Ycf54 is a small protein associated with chlorophyll synthesis, and the version targeted here comes from brown algae (Phaeophyceae). The site in question spans two of its helices and an adjoining loop, with mostly charged and polar side chains on one side and a more hydrophobic patch on the other.

The target sequence is: MNIPKPLTTYYFIVASSEFLLVAEPVEEILRERVQHYRRVKKNIDFWLVQSPKFLESAQLTDLQTKLKQAKITNECSAIVSVDKTFITWLKLRLNNVAMGSFIAPTGDITSPLASNLKVDEILK

The starting design is an 87-residue minibinder: SDELVERVIERLEKTVKQQRKPEAYSFLKLEPLPGPPVSVRVRVARASDPDNIVEITLPVTEEHLTSRGGFYDLMYDVLDKVVEVLQ

Predicted complex (target, then binder):
Amino acid sequence: MNIPKPLTTYYFIVASSEFLLVAEPVEEILRERVQHYRRVKKNIDFWLVQSPKFLESAQLTDLQTKLKQAKITNECSAIVSVDKTFITWLKLRLNNVAMGSFIAPTGDITSPLASNLKVDEILK
Amino acid sequence: SDELVERVIERLEKTVKQQRKPEAYSFLKLEPLPGPPVSVRVRVARASDPDNIVEITLPVTEEHLTSRGGFYDLMYDVLDKVVEVLQ
């Protein structure tokens, strides 16, 4: 009998990659937050994900529709965390981003410190 | 000193208010509370519910008052609480 893997709710903001990675100073914002976490000895629990496969999940059908209606045809990127407050802060700080959540097995998102995360397998 | 605390809290309020999309709240005010220990009172109301002012108190350490890293650590503590109210 297999022990079921625990499930975690992951929160995210998503936008076109051009907006999120080029037009906004997102890298600096995330770097400032990393520095704060290190000073207070908090583990990093957020990730930058390019071309997130989790957007194809059945859990996100409404978001998929909204993106299609907004005619977002270019590559998207996302910032993902288990911390809802952190993602809400990003939603409030950044223009033109959408917010959502999904449920996945705990630990399926790769290292939050990776600079270029293409996580193909999060929601297979 | 009381003067240092007031200056830091005033700068903190300005820094927190410089976040994008300030329209998410109708009211945000930070006030020092005398010590010991010193603390900051954060009062915030959602734009959608402006008559409901939520009050939160956070401790203020000497490091918050005297170092740049400490100031930003306090700023993020305040921001996180404000965001929790606005959710």

On the target, the polar side includes E32, R33, H36 and R39, while the other includes T85, T88, W89 and L92. The binder lays its third helix across both, and the end of its first helix and the following loop meet the target around L92 and R93.

All structures and outcomes here are computed rather than measured, so real binding may differ. Each candidate adds mutations to the running best, which at first is the starting design.

R20->N + V83->L is predicted to weaken binding to the target sharply. The binder's loop residue R20 only grazes target L92 and R93, whereas V83, on the third helix, nestles against target T85, T88 and W89. The larger leucine may fit that spot poorly, but the candidate has no reliably modelled complex, and either mutation could be responsible.

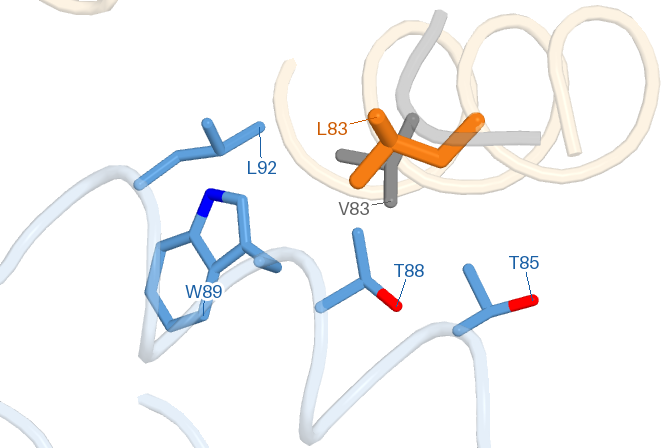
V83->L beside target T85, T88, W89 and L92, with the old side chain in gray, the new one in orange and target residues in blue. Throughout, dashed lines are the polar contacts of just the one model drawn; a bond that most other predictions lack is treated as absent in the text.

If the binder takes on K21->D + Y76->D, its engagement with the target will likely be impaired. In the loop, K21 hydrogen bonds to the backbone of target K91 and L94. On the third helix, Y76 hydrogen bonds to target E32 and rests against R33, H36 and W89. Aspartate is probably too short for either role, and at 76 it would bring negative charge toward target E32.

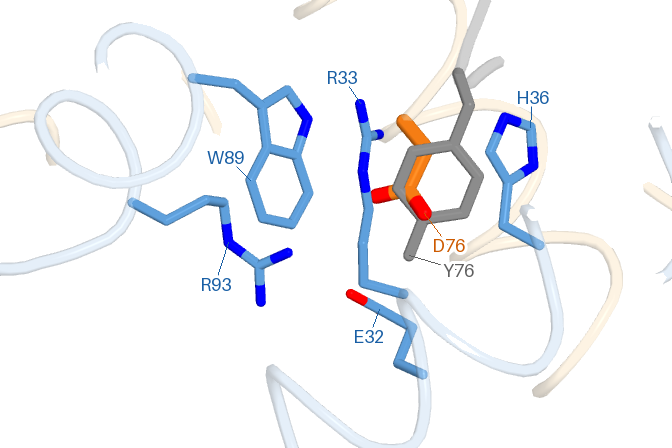
Y76->D with target E32, R33, H36, W89 and R93.

For the Y72->Q + D73->S variant, we'd expect binding to be much weaker than the running best's. Of these third-helix neighbors, Y72 hardly reaches the target, but D73 forms a salt bridge with target R39 and a hydrogen bond with H36. Losing that carboxylate is the likelier cause, though the pair doesn't isolate it.

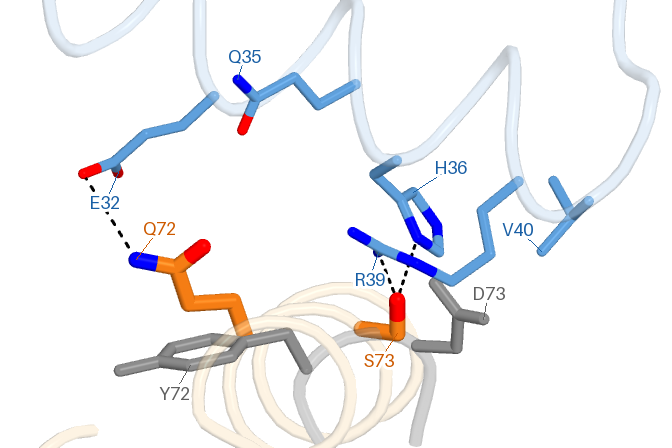
Y72->Q + D73->S near target E32, Q35, H36, R39 and V40.

Built from the running best, the R20->W + D73->Y + Q87->Y variant is predicted to be the weaker binder. It again removes the charge that pairs with target R39. It also replaces the binder's terminal Q87, which hydrogen bonds to target T85 and leans on K84 and T88. Bulky aromatics may be poor substitutes for these polar partners.

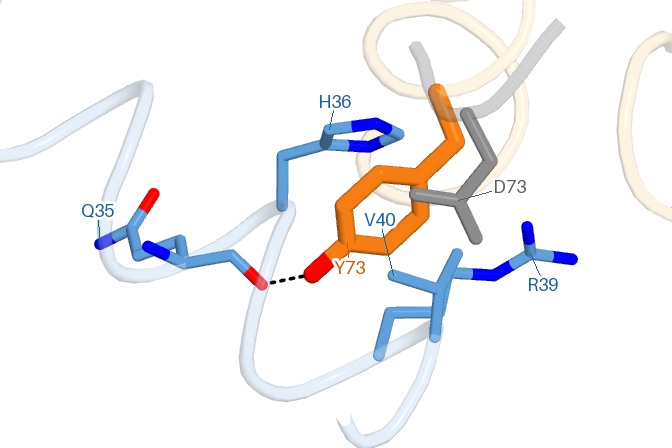
D73->Y facing target Q35, H36, R39 and V40.

Y76->A + V83->I + E84->N greatly weakens predicted binding. All three sit on the binder's third helix, where E84 only brushes target T85, but Y76 and V83 both press against target W89. Isoleucine adds a little bulk at 83, while alanine removes the whole ring at 76, plausibly leaving a gap in the middle of the interface.

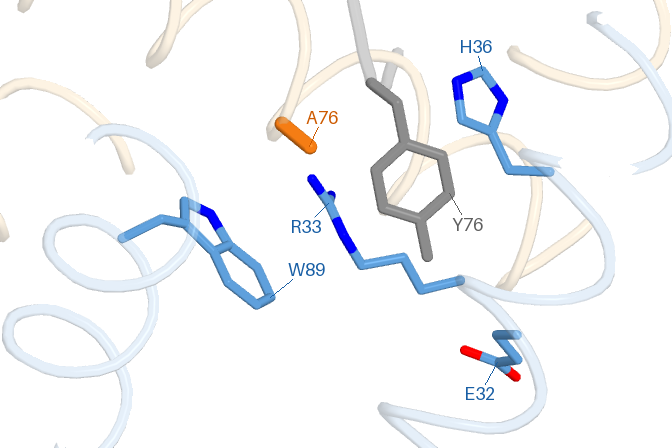
Y76->A among target E32, R33, H36 and W89.

With L30->I + S67->D, the binder's engagement will likely be severely impaired. Neither L30, in its first strand, nor S67, in a loop, keeps a consistent contact with the target. The contacts don't explain this result.

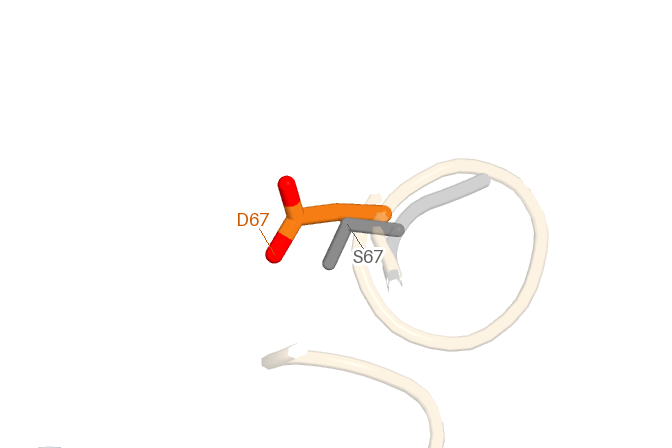
S67->D laid onto the earlier design's pose, with no target residue close enough to draw.

For Y76->F, we'd expect weaker binding than the running best's. Phenylalanine keeps the ring that lies against target R33, H36 and W89, but lacks the hydroxyl that bonds to E32. Because nothing else changes, this suggests that a polar link to target E32 is worth having.

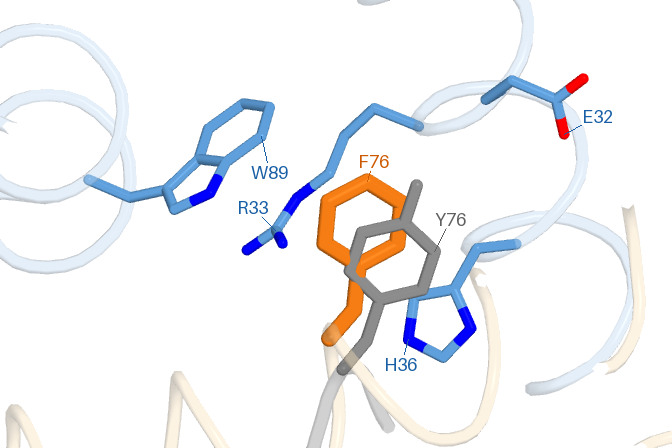
Y76->F beside target E32, R33, H36 and W89.

The D80->S variant, made from the running best, is modelled as by far the weaker binder. From the third helix, D80 forms a salt bridge with target R33 and touches T85. Serine is shorter and neutral, and the model no longer places the binder with confidence, so this charge pair looks like an anchor.

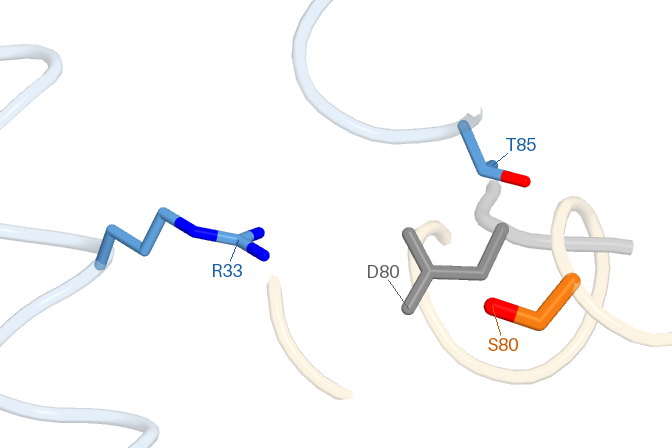
D80->S next to target R33 and T85.

K21->Y + Y76->T is expected to weaken binding substantially. The binder's loop loses the amine that bonds to the backbone of target K91 and L94, and its third helix loses the ring lying on target R33, H36 and W89. Threonine is small and generally less comfortable in a helix, which may add to the cost.

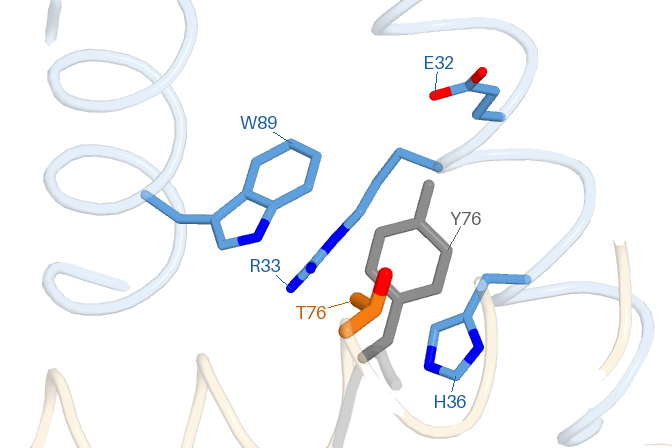
Y76->T with target E32, R33, H36 and W89.

If the binder takes on Q19->W, its engagement will likely be greatly impaired. Q19 sits at the end of the first helix and hydrogen bonds to target R93. Tryptophan probably gives up that bond and may be too large for the space. The starting design remains the running best.

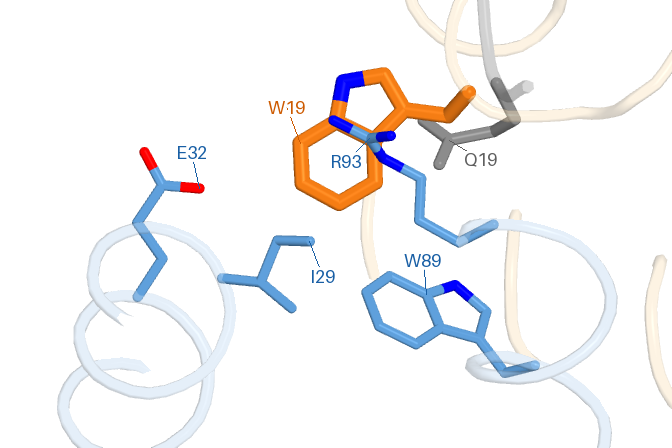
Q19->W near target I29, E32, W89 and R93.

For K21->F, we'd expect binding to be stronger than the running best's. The lysine bonds to the target's backbone, but also holds its positive charge close to target K91. Phenylalanine gives up those bonds and rests against target L92. Hydrophobic contact and relief from repulsion plausibly outweigh the loss in this version of the loop. K21->F is carried forward.

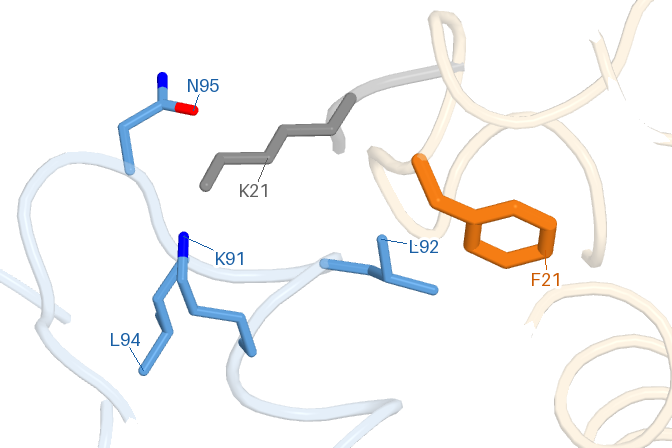
K21->F beside target K91, L92, L94 and N95.

Built from that new running best, F21->Q + E84->K + L86->F is predicted to be much the weaker binder. Glutamine replaces the ring on target L92 with a polar group. On the third helix, the charge reverses at 84, which now touches target T85, and the side chain grows at 86, on the fringe of target L92. Any of these could contribute.

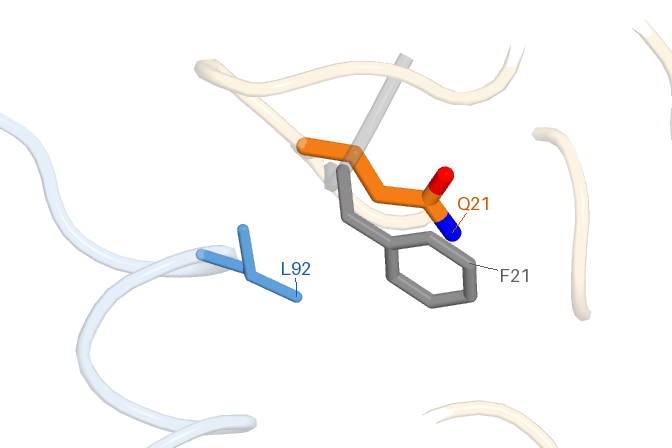
F21->Q next to target L92.

Y76->R + D80->N + V83->I sharply weakens computed binding. Asparagine cannot keep D80's salt bridge to target R33, and arginine at 76 swaps the ring beside that same R33 for a positive charge. Attraction may thus turn into repulsion, while the effect of the extra bulk at 83, against target T85, T88 and W89, can't be separated out.

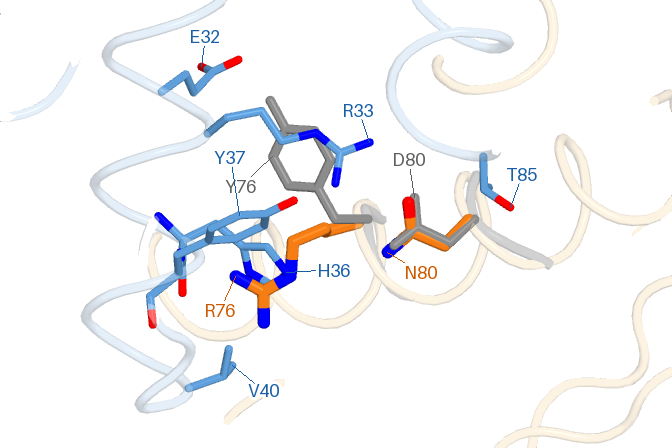
Y76->R + D80->N laid onto the earlier design's pose, near target E32, R33, H36 and T85.

If the binder takes on Q19->N + R20->L, its engagement will likely be greatly enhanced. In the running best, Q19 only skims target W89 and R93, and R20 pairs with target E24 while sitting near the like charge of target R93. Leucine sheds both the salt bridge and the repulsion, and settles onto target L92. The backbone of binder N19 now hydrogen bonds to target W89, and binder F21 gains a main-chain hydrogen bond with the backbone of target L92. The loop seems to seat more snugly, and both mutations are carried forward.

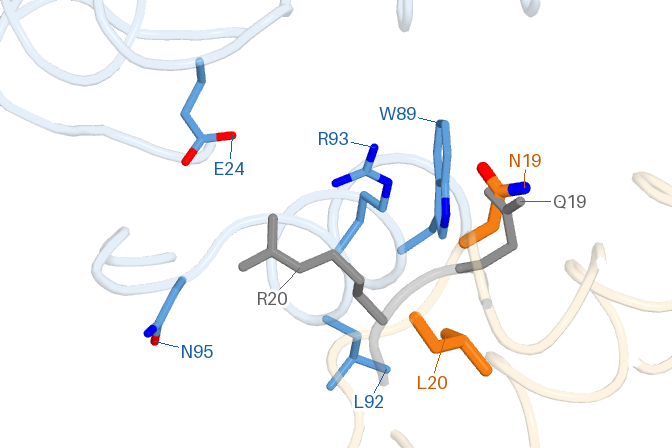
Q19->N + R20->L with target E24, W89, L92, R93 and N95.

For N19->H + Q87->F, we'd expect binding to be weaker than the running best's. Histidine keeps the backbone bond to target W89 and adds a hydrogen bond to target E32. At the binder's tip, phenylalanine stays against target T88 and reaches M99, but loses glutamine's hydrogen bond to T85. That loss or crowding at 19 might matter, though the contacts give no clear explanation.

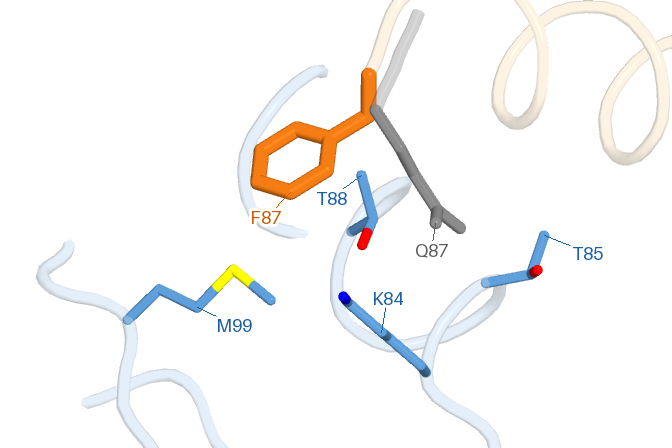
Q87->F among target K84, T85, T88 and M99.

The Q18->F + D73->T + L79->F variant, made from the running best, is modelled as a far weaker binder. Q18, on the first helix, has only glancing contact with target R93. The likelier trouble is on the third helix, where threonine cannot replace D73's salt bridge to target R39, and phenylalanine at 79 may crowd target W89, against which the leucine rests.

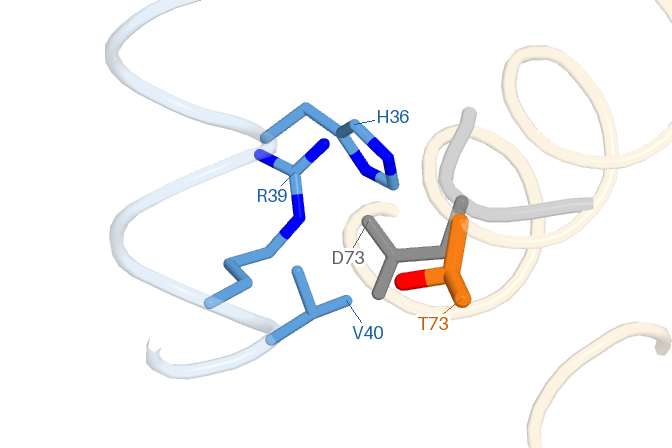
D73->T laid onto the earlier design's pose, beside target H36, R39 and V40.

L20->G is predicted to weaken binding greatly. Without its side chain, this loop position scarcely meets target L92. The backbone bonds from binder N19 to target W89 and from binder F21 to target L92 disappear too, as does binder L86's contact with target L92. Leucine therefore appears to hold its neighbors in place in a way that flexible glycine cannot.

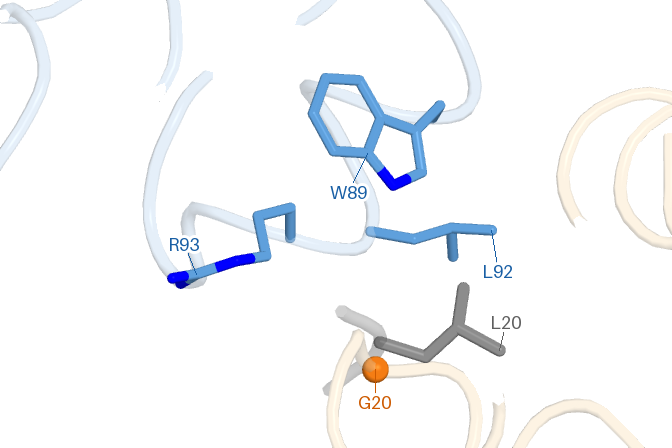
L20->G near target W89, L92 and R93.

With F21->K + Y72->R + Y76->F, the binder's engagement will likely be enhanced. Where Y72 only brushes target H36 and R39, arginine lies along target E32 and Q35 and forms a salt bridge with E32. Binder F76 loses the hydrogen bond to target E32, but stays against E32, R33 and H36 and also meets W89. The restored K21 keeps the main-chain bond with target L92, stretches along L92 through N95 and bonds to the backbone of L94, despite target K91's nearby charge. Elsewhere, E63 on the binder's second helix gains a salt bridge with target R39.

Earlier, Y76->F alone lowered predicted binding, and phenylalanine beat lysine at 21. Perhaps R72 now takes over the hydroxyl's job and the remodelled loop suits lysine better, or perhaps one gain masks other costs. All three mutations are carried forward.

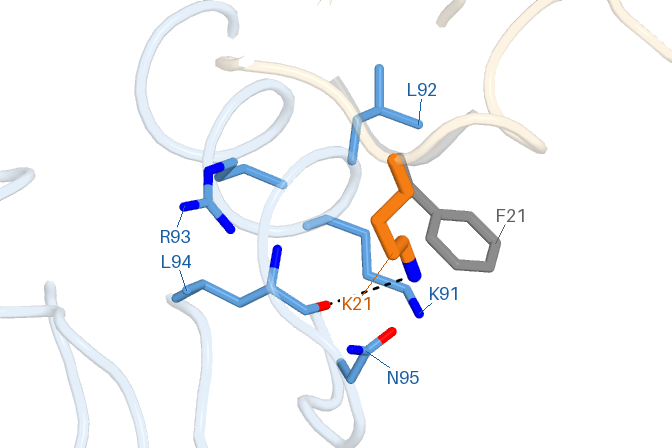
F21->K alongside target K91, L92, R93, L94 and N95.

For K21->Q + A24->L + D73->Y, we'd expect binding to be far weaker than the running best's. Glutamine may not reproduce lysine's reach along target L92 through N95, and the binder's loop residue A24 already touches target L92, possibly leaving little room for leucine. Tyrosine at 73 also removes a salt bridge to target R39. With no dependable model of this complex, the cause stays uncertain.

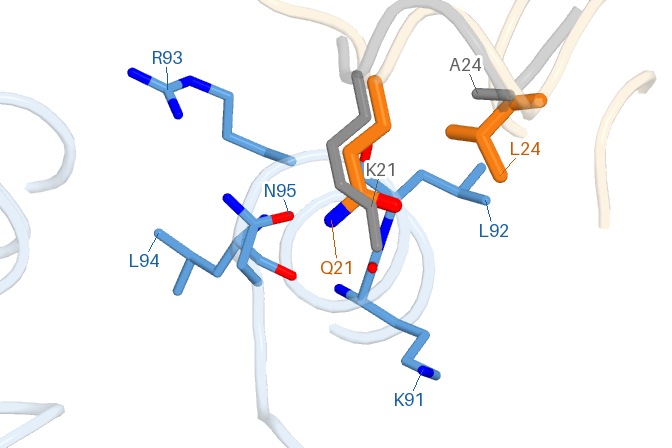
K21->Q + A24->L laid onto the earlier design's pose, near target K91 through N95.

The best design overall differs from the start by Q19->N + R20->L + Y72->R + Y76->F, with position 21 back at lysine. Its interface is modelled with confidence, and it is predicted to bind much more strongly than the starting design.

Its sequence is: SDELVERVIERLEKTVKQNLKPEAYSFLKLEPLPGPPVSVRVRVARASDPDNIVEITLPVTEEHLTSRGGFRDLMFDVLDKVVEVLQ

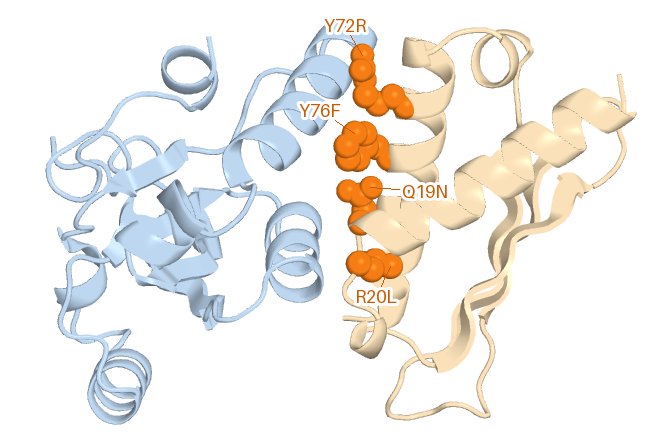
The whole final complex, with the target in pale blue, the binder in pale orange and the side chains that differ from the start as orange spheres.

On this target's polar side, the predictions favor a helix that answers charge with charge. That means aspartate at binder position 80 for target R33, aspartate at 73 for target H36 and R39, and a partner for target E32, supplied in the final design by binder R68 and R72. The evidence is cleanest at 80, since 73 only changes alongside other positions. Binder position 76 does best with an aromatic ring over target R33, H36 and W89, with phenylalanine succeeding only in the combination that includes R72.

On the hydrophobic side, the predictions favor keeping moderately sized aliphatic side chains at binder positions 79, 83 and 86, against target W89 and L92. They also favor a closely seated loop, with compact asparagine at 19, leucine at 20, and a residue at 21 that can lie against target L92, as both lysine and phenylalanine do. The changes they argue against are neutralizing the binder's D73 or D80, removing the ring at 76, putting tryptophan at 19 and stripping the side chain from 20.